An arginine stands at one end of this site on a heme-degrading domain-containing protein from Saccharospirillaceae, between two loop lysines and a stretch of hydrophobic and aromatic side chains. The binder is a 63-residue minibinder. None of these designs has been made or assayed; every structure and outcome is computed.

Target: MNPDIVSLDTLLKQESDLQFTQFDHTTGWALGELLHQRALQKQVALVIEVFAFQQVIYRVATAGAQPEQHHWVERKRASVLRFGHSTYFLGQSHAARGKVFEEKDYIDARVYAGHGGGFPLRLRNMGVIGAVTVSGLPQEEDHQWVVDALTTLLG

Starting binder: MLTDEQRIALERIHFELRMMLIDRSFFDNPDAYMERWSKALGRPVKTKEDTREAIRFIERLLQ

This is the structural model for those sequences.
């Protein structure tokens, strides 16, 4: 285990802290736009998606993004919606026990991913209503991009 | 009124209880975990039904 990896409790605290009091299509679009504009500003090749209310609200690929990254976004989204946790947490919780998330009997690796970049969209007292997902950077950075955007939007 | 530490511990136990229902082998020593959960929650955690009840209990606390 890399000693610089963020602890599981820290990841759960992010999920507990980064919840919405209200969320509609406009909120989802704003979140997508924030990530998109940061990717353009920093010239990062990224696929970005905001999914809520059983539909894609925002989906974009910046210059240099690859087709496989869309597949990663869909797999990360599926994991968030199924388990209600960030994909970094899912991967790290398994790794902490010497397991690999994608290798477990209950995981179809063609459909799910346990790598950072997917994060639950939660309404306080209501639960998970969707997922915000990025792909294109090392998994720790994919995760942090989402956390930073949520922190800005909710802050 | 849960403290941040209490809330995070409950979220962790909530995830672990759900994993116990999905895949007992996720845990090296499931019986030791069940004893810890039972102590932490002040309620039995031995059967699948106990585990489902414990999950619902945590969900009420986290509201």

Each variant mutates the incumbent, the best binder so far, and replaces it only if predicted to bind better.

## Variant 1

Binder Arg12 forms a salt bridge with target Asp9; Phe15 lies against target His85, Phe89, Leu90 and Ser93; Tyr33 grazes target Arg97. Is the Arg12Tyr, Phe15Val, Tyr33Glu variant predicted to be stronger or weaker than the incumbent?

Result: Neither, about on par, so the starting design stays. The binder shifts: Tyr12 meets target Ser93, His94 and Arg97, Val15 meets Phe83 and Leu90, and Glu33 pairs with Lys99 and Lys104. These gains may offset the lost salt bridges to target Asp9, Lys13 and Arg97.

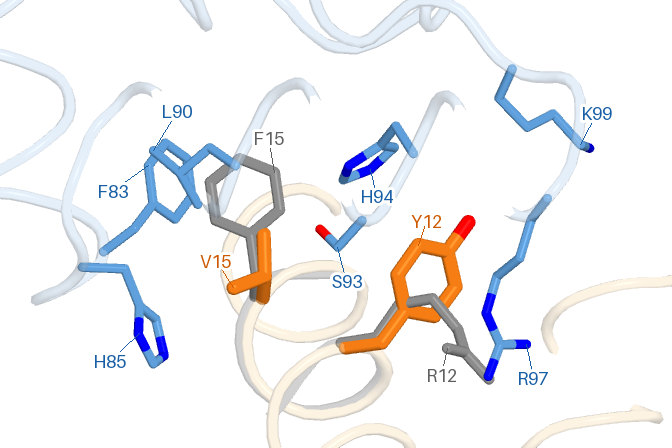
Phe15Val and Arg12Tyr near target Phe83, Leu90, His94 and Arg97, with the old binder laid onto the new pose (old side chains gray, new orange, target residues blue). The close-ups each come from a single predicted structure, whose polar contacts are dashed; the text counts only contacts that most of the models share.

## Variant 2

Binder Ile8 rests against target Asp9, Leu12 and Lys13. Would Ile8Glu loosen the modelled grip?

Result: Yes, greatly, and the binder cannot be placed reliably. A carboxylate probably suits neither the target's greasy Leu12 nor its acidic Asp9.

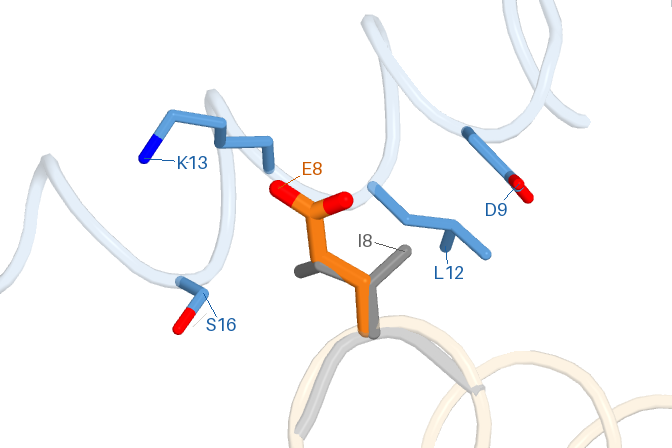
Ile8Glu overlaid on the earlier pose, with target Asp9, Leu12 and Lys13.

## Variant 3

Binder Arg12 pairs with target Asp9. Does Arg12Ile give the target a stronger predicted partner?

Result: No, a weaker one. Ile12 touches target Leu12, which apparently does not repay the lost salt bridge.

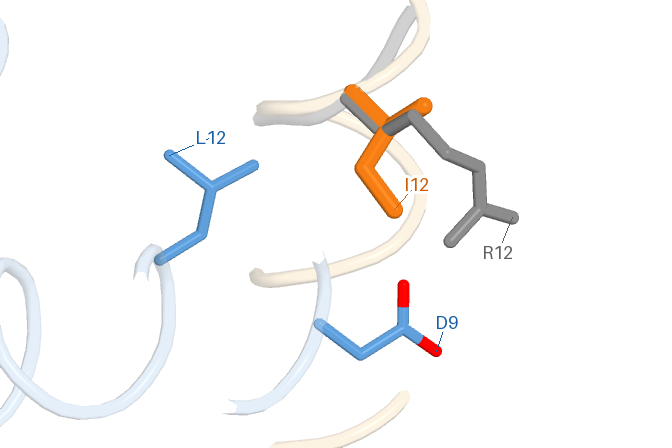
Arg12Ile with target Asp9 and Leu12.

## Variant 4

Asp23, in the binder's loop, pairs with target Lys104 and leans on Tyr106. What happens to computed binding with Asp23Thr?

Result: It drops sharply, leaving no dependable pose. Threonine removes the charge, and its branching may also disturb the loop's shape.

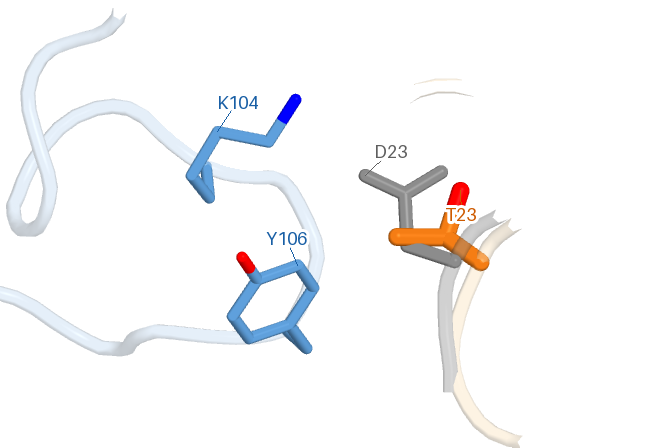
Asp23Thr overlaid on the earlier pose, with target Lys104 and Tyr106.

## Variant 5

Tyr33, on the binder's second helix, only brushes target Arg97. What would you expect from Tyr33Glu alone?

Result: Expect stronger binding; this becomes the incumbent. Glu33 still only brushes Arg97, while binder Arg12 gains contact with target Leu8 and Leu12. Local contacts do not explain the gain, though a negative charge may suit the target's nearby Arg97, Lys99 and Lys104.

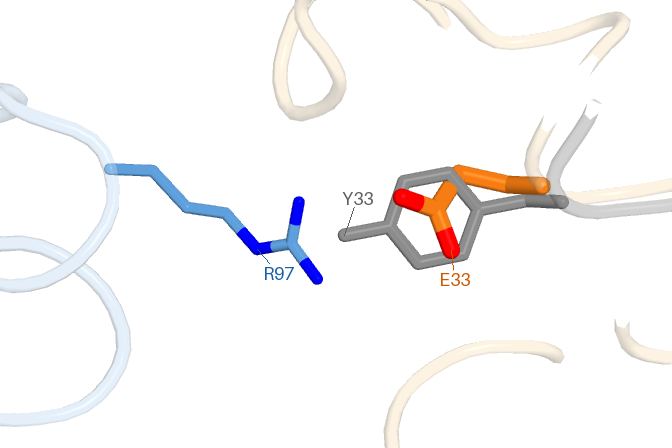
Tyr33Glu with target Arg97.

## Variant 6

Binder Arg12 now touches target Leu8, Asp9 and Leu12; Ile22 meets target Tyr106; Glu33 skims target Arg97. Is the Arg12Leu, Ile22Thr, Glu33Asp variant modelled as stronger or weaker?

Result: Much weaker. Leu12 keeps both target leucines and adds Phe89, Thr22 keeps Tyr106, and Asp33 contacts Arg97. However, the Asp9 salt bridge disappears, as does binder Arg18's hydrogen bond to the target backbone. Those losses may matter, but no single mutation can be blamed.

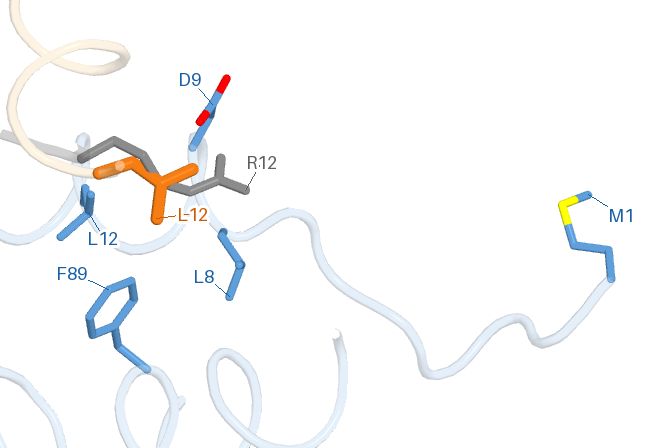
Arg12Leu with target Leu8, Asp9, Leu12 and Phe89.

## Variant 7

Binder Ser25 makes glancing contact with target Lys99 and Lys104. Would Ser25Pro cost the binder any predicted grip?

Result: Yes, its grip loosens. Pro25 grazes only Lys99. With so little contact changed, proline's restriction of the loop backbone is a plausible cause.

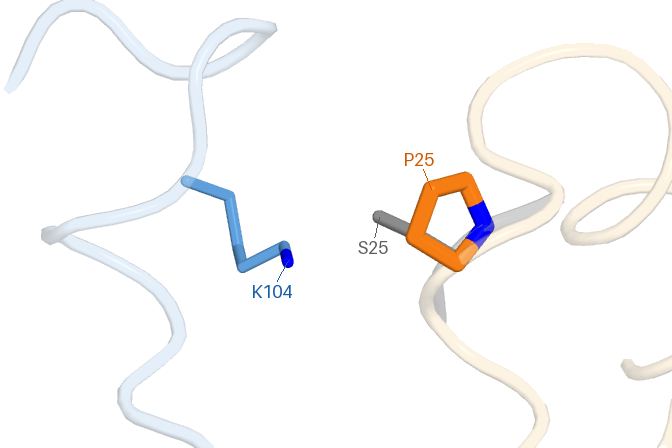
Ser25Pro with target Lys104.

## Variant 8

Binder Arg12 pairs with target Asp9, Glu16 pairs with target Arg97, and Phe27 lies against that same arginine. Do Arg12Glu, Glu16Gln and Phe27Leu make a stronger predicted partner?

Result: No, a far weaker one, with no trustworthy placement. Both salt bridges lose the binder charge they need, a likely cause.

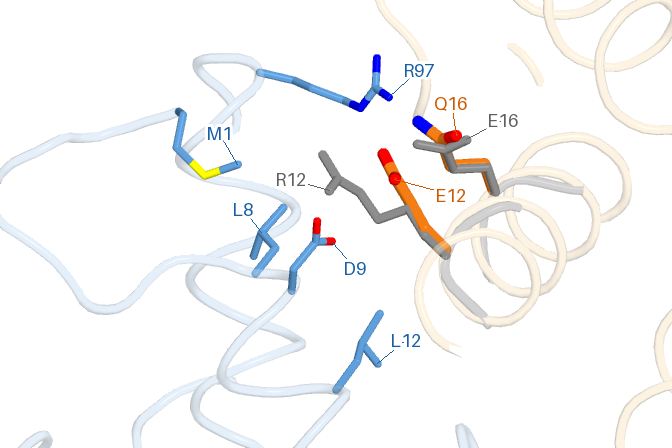
Arg12Glu and Glu16Gln overlaid on the earlier pose, with target Asp9, Leu12 and Arg97.

## Variant 9

Binder Arg12 covers target Leu8 and Leu12 while pairing with Asp9. What happens to modelled binding with Arg12Glu alone?

Result: It falls steeply, again without a reliable pose. The charge reversal is enough by itself, probably because it turns attraction to target Asp9 into repulsion.

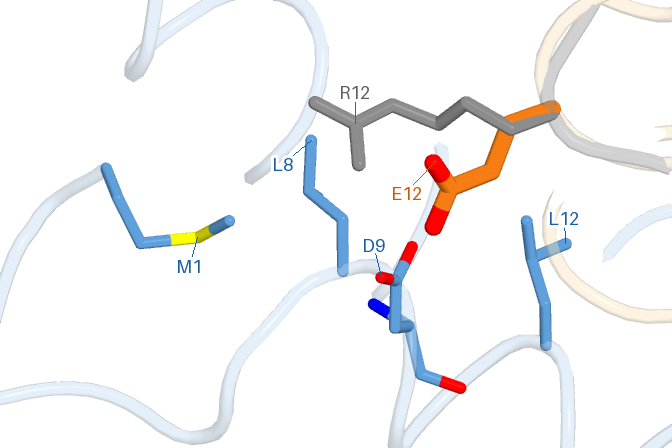
Arg12Glu overlaid on the earlier pose, with target Leu8, Asp9 and Leu12.

## Variant 10

Binder Glu11 lightly touches target Leu12 and Arg122; Phe26 rests on target His94 and Arg97; Arg52, on the binder's third helix, has no lasting contact. What would you expect from Glu11Leu, Phe26Tyr and Arg52Glu?

Result: Expect stronger binding; all three carry forward in the new incumbent. Tyr26 keeps the ring contacts and adds a hydrogen bond to target Arg97. Leu11 skims target Leu12 and Ser16, and Glu52 stays clear of the target. Binder Met19 and Ile22 gain target Phe83, and Ser25 hydrogen-bonds to Lys104.

The new hydroxyl may help, but the credit cannot be divided. Binder Asp23 loses its salt bridge to target Lys104, so that pairing appears dispensable here.

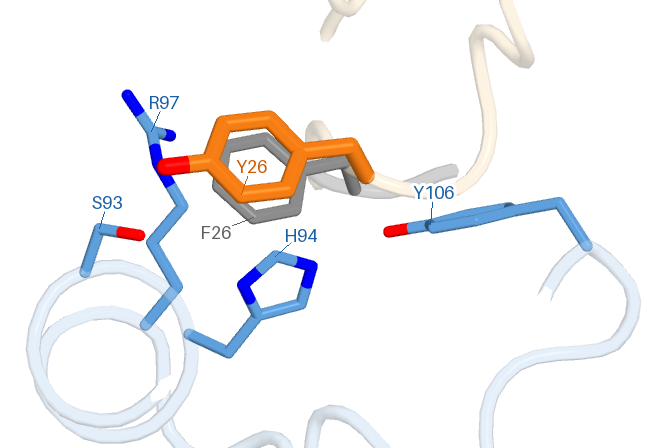
Phe26Tyr with target His94 and Arg97.

## Variant 11

Binder Asp4 pairs with target Lys13; Phe15 sits against target His85, Phe89, Leu90 and Ser93; Met19 spans target Phe83 and Tyr106. Is the Asp4Asn, Phe15Leu, Met19Phe variant computed to be stronger or weaker?

Result: Far weaker, and its position is uncertain. Beyond the lost charge, the central side chains may now have the wrong shapes despite staying hydrophobic.

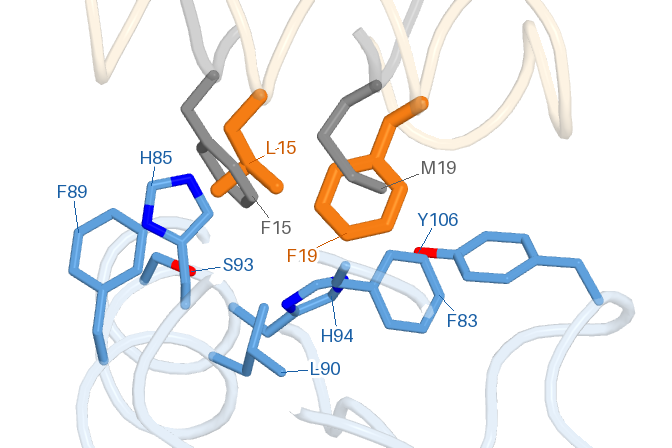
Phe15Leu and Met19Phe with target Phe83, His85, Phe89, Leu90 and Tyr106.

## Variant 12

Binder Phe15 fills the patch around target Phe89, Asp23 leans on target Tyr106, and Glu33 grazes target Arg97. Would Phe15Val, Asp23Gln and Glu33Asp loosen the predicted grip?

Result: Yes, severely, with no credible pose. Valine may underfill the patch, but variant 1 tolerated it in a shifted pose, so the other mutations may share responsibility.

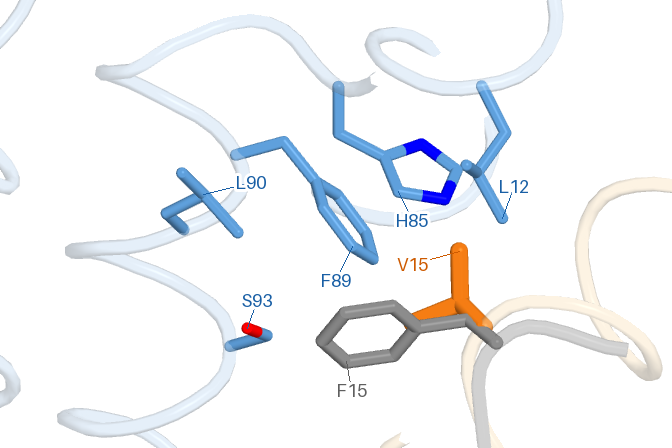
Phe15Val with target His85, Phe89, Leu90 and Ser93.

## Variant 13

Binder Phe15 and Met19 cover the target's hydrophobic center, and Arg18 hydrogen-bonds to the backbone of target Phe83. Do Phe15Gln, Arg18Glu and Met19Gln yield a stronger modelled partner?

Result: No, a much weaker one that cannot be docked with confidence. Polar amides probably cover this surface poorly, and glutamate cannot replace arginine as a hydrogen-bond donor.

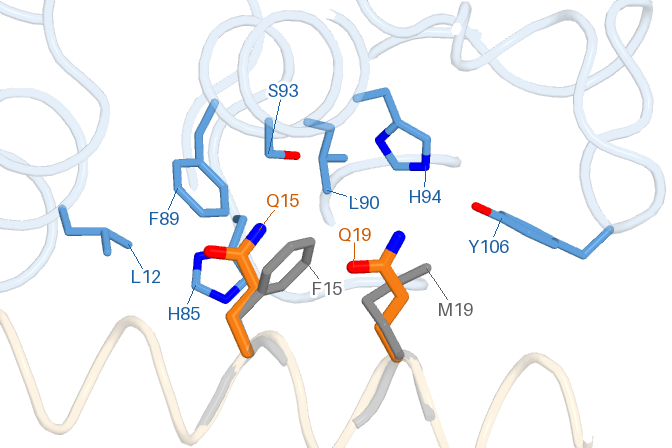
Phe15Gln and Met19Gln overlaid on the earlier pose, with target Phe89, Leu90 and Tyr106.

## Variant 14

Binder Ile8 touches target Asp9, Leu12 and Lys13; Ile22 touches target Phe83 and Tyr106; Ser25 hydrogen-bonds to target Lys104. What happens to predicted binding with Ile8Thr, Ile22Leu and Ser25Asp?

Result: It decreases greatly. Thr8 retains only target Asp9, Leu22 only Tyr106, and Asp25 has no lasting contact. Binder Tyr26 also loses its hydrogen bond. Asp23 regains target Lys104, seemingly too little to offset losses at both ends of the interface.

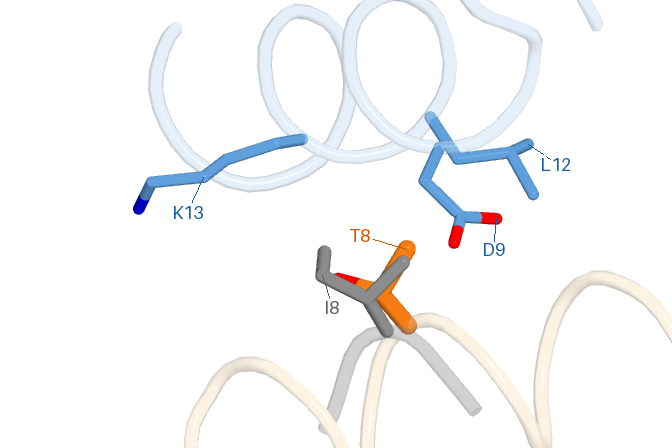
Ile8Thr with target Asp9, Leu12 and Lys13.

## Variant 15

Binder Arg18 bonds to the backbone of target Phe83, Asp23 meets target Tyr106, and Ser25 bonds to target Lys104. What would you expect from Arg18Phe, Asp23Ser and Ser25Pro?

Result: Expect much weaker binding. Phe18 touches target Phe83 and Ser23 keeps Tyr106, but Pro25 merely grazes Lys99. The hydrogen bonds from binder positions 18 and 25 vanish, along with Asp28's salt bridge to target Lys99. Proline probably contributes, given its predicted cost alone.

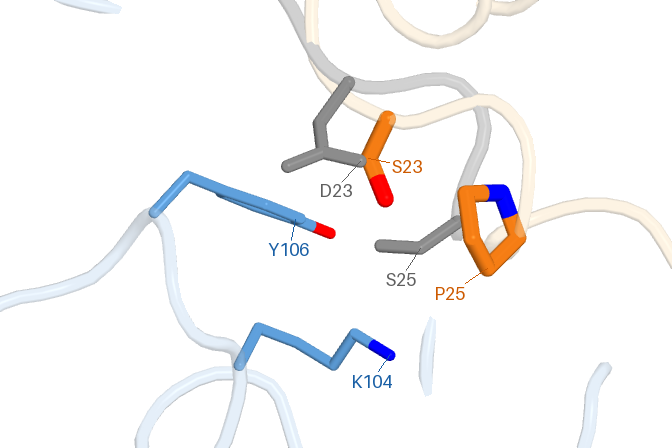
Ser25Pro and Asp23Ser with target Lys104 and Tyr106.

## Variant 16

Binder Arg12, Glu16 and Asp28 form salt bridges with target Asp9, Arg97 and Lys99, respectively. Is the Arg12Ile, Glu16Gln, Asp28Trp variant predicted to be stronger or weaker?

Result: Far weaker. Ile12 touches only target Leu12, Gln16 skims Arg97, and Trp28 lies against Arg97. Binder Met19 and Ile22 also leave target Phe83. The new packing apparently cannot replace three charge pairs.

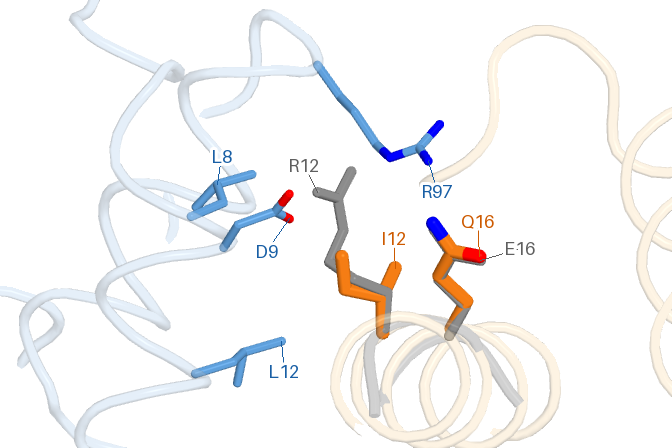
Arg12Ile and Glu16Gln with target Asp9, Leu12 and Arg97.

## What the target wants

The best design is variant 10, which carries Glu11Leu, Phe26Tyr, Tyr33Glu and Arg52Glu. It is predicted to bind better than the start, with a confidently modelled interface.

Final binder: MLTDEQRIALLRIHFELRMMLIDRSYFDNPDAEMERWSKALGRPVKTKEDTEEAIRFIERLLQ

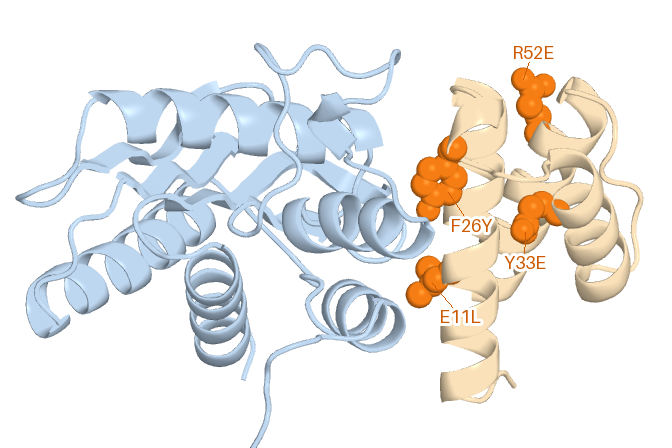
The final complex, target pale blue and binder pale orange, with side chains that differ from the start as orange spheres.

Along the binder's first helix, the predictions favor hydrophobic Ile8 against target Leu12, and Arg12, which both covers target leucines and pairs with Asp9. They also favor keeping binder Phe15, Met19 and Ile22 over target Phe83, Phe89, Leu90 and Tyr106, with Arg18 bonding to the target backbone and Asp4 pairing with Lys13. Those five residues were changed only in combinations, so their individual roles are less certain.

Around the target's Arg97, Lys99 and Lys104, the predictions favor acids and hydrogen-bonding groups: binder Glu16, Ser25, Tyr26, Asp28 and Glu33, with Asp23 beside target Tyr106. They disfavor glutamate at binder position 8 or 12, threonine at 23, proline at 25, and trading the interface's salt bridges for hydrophobic contact alone.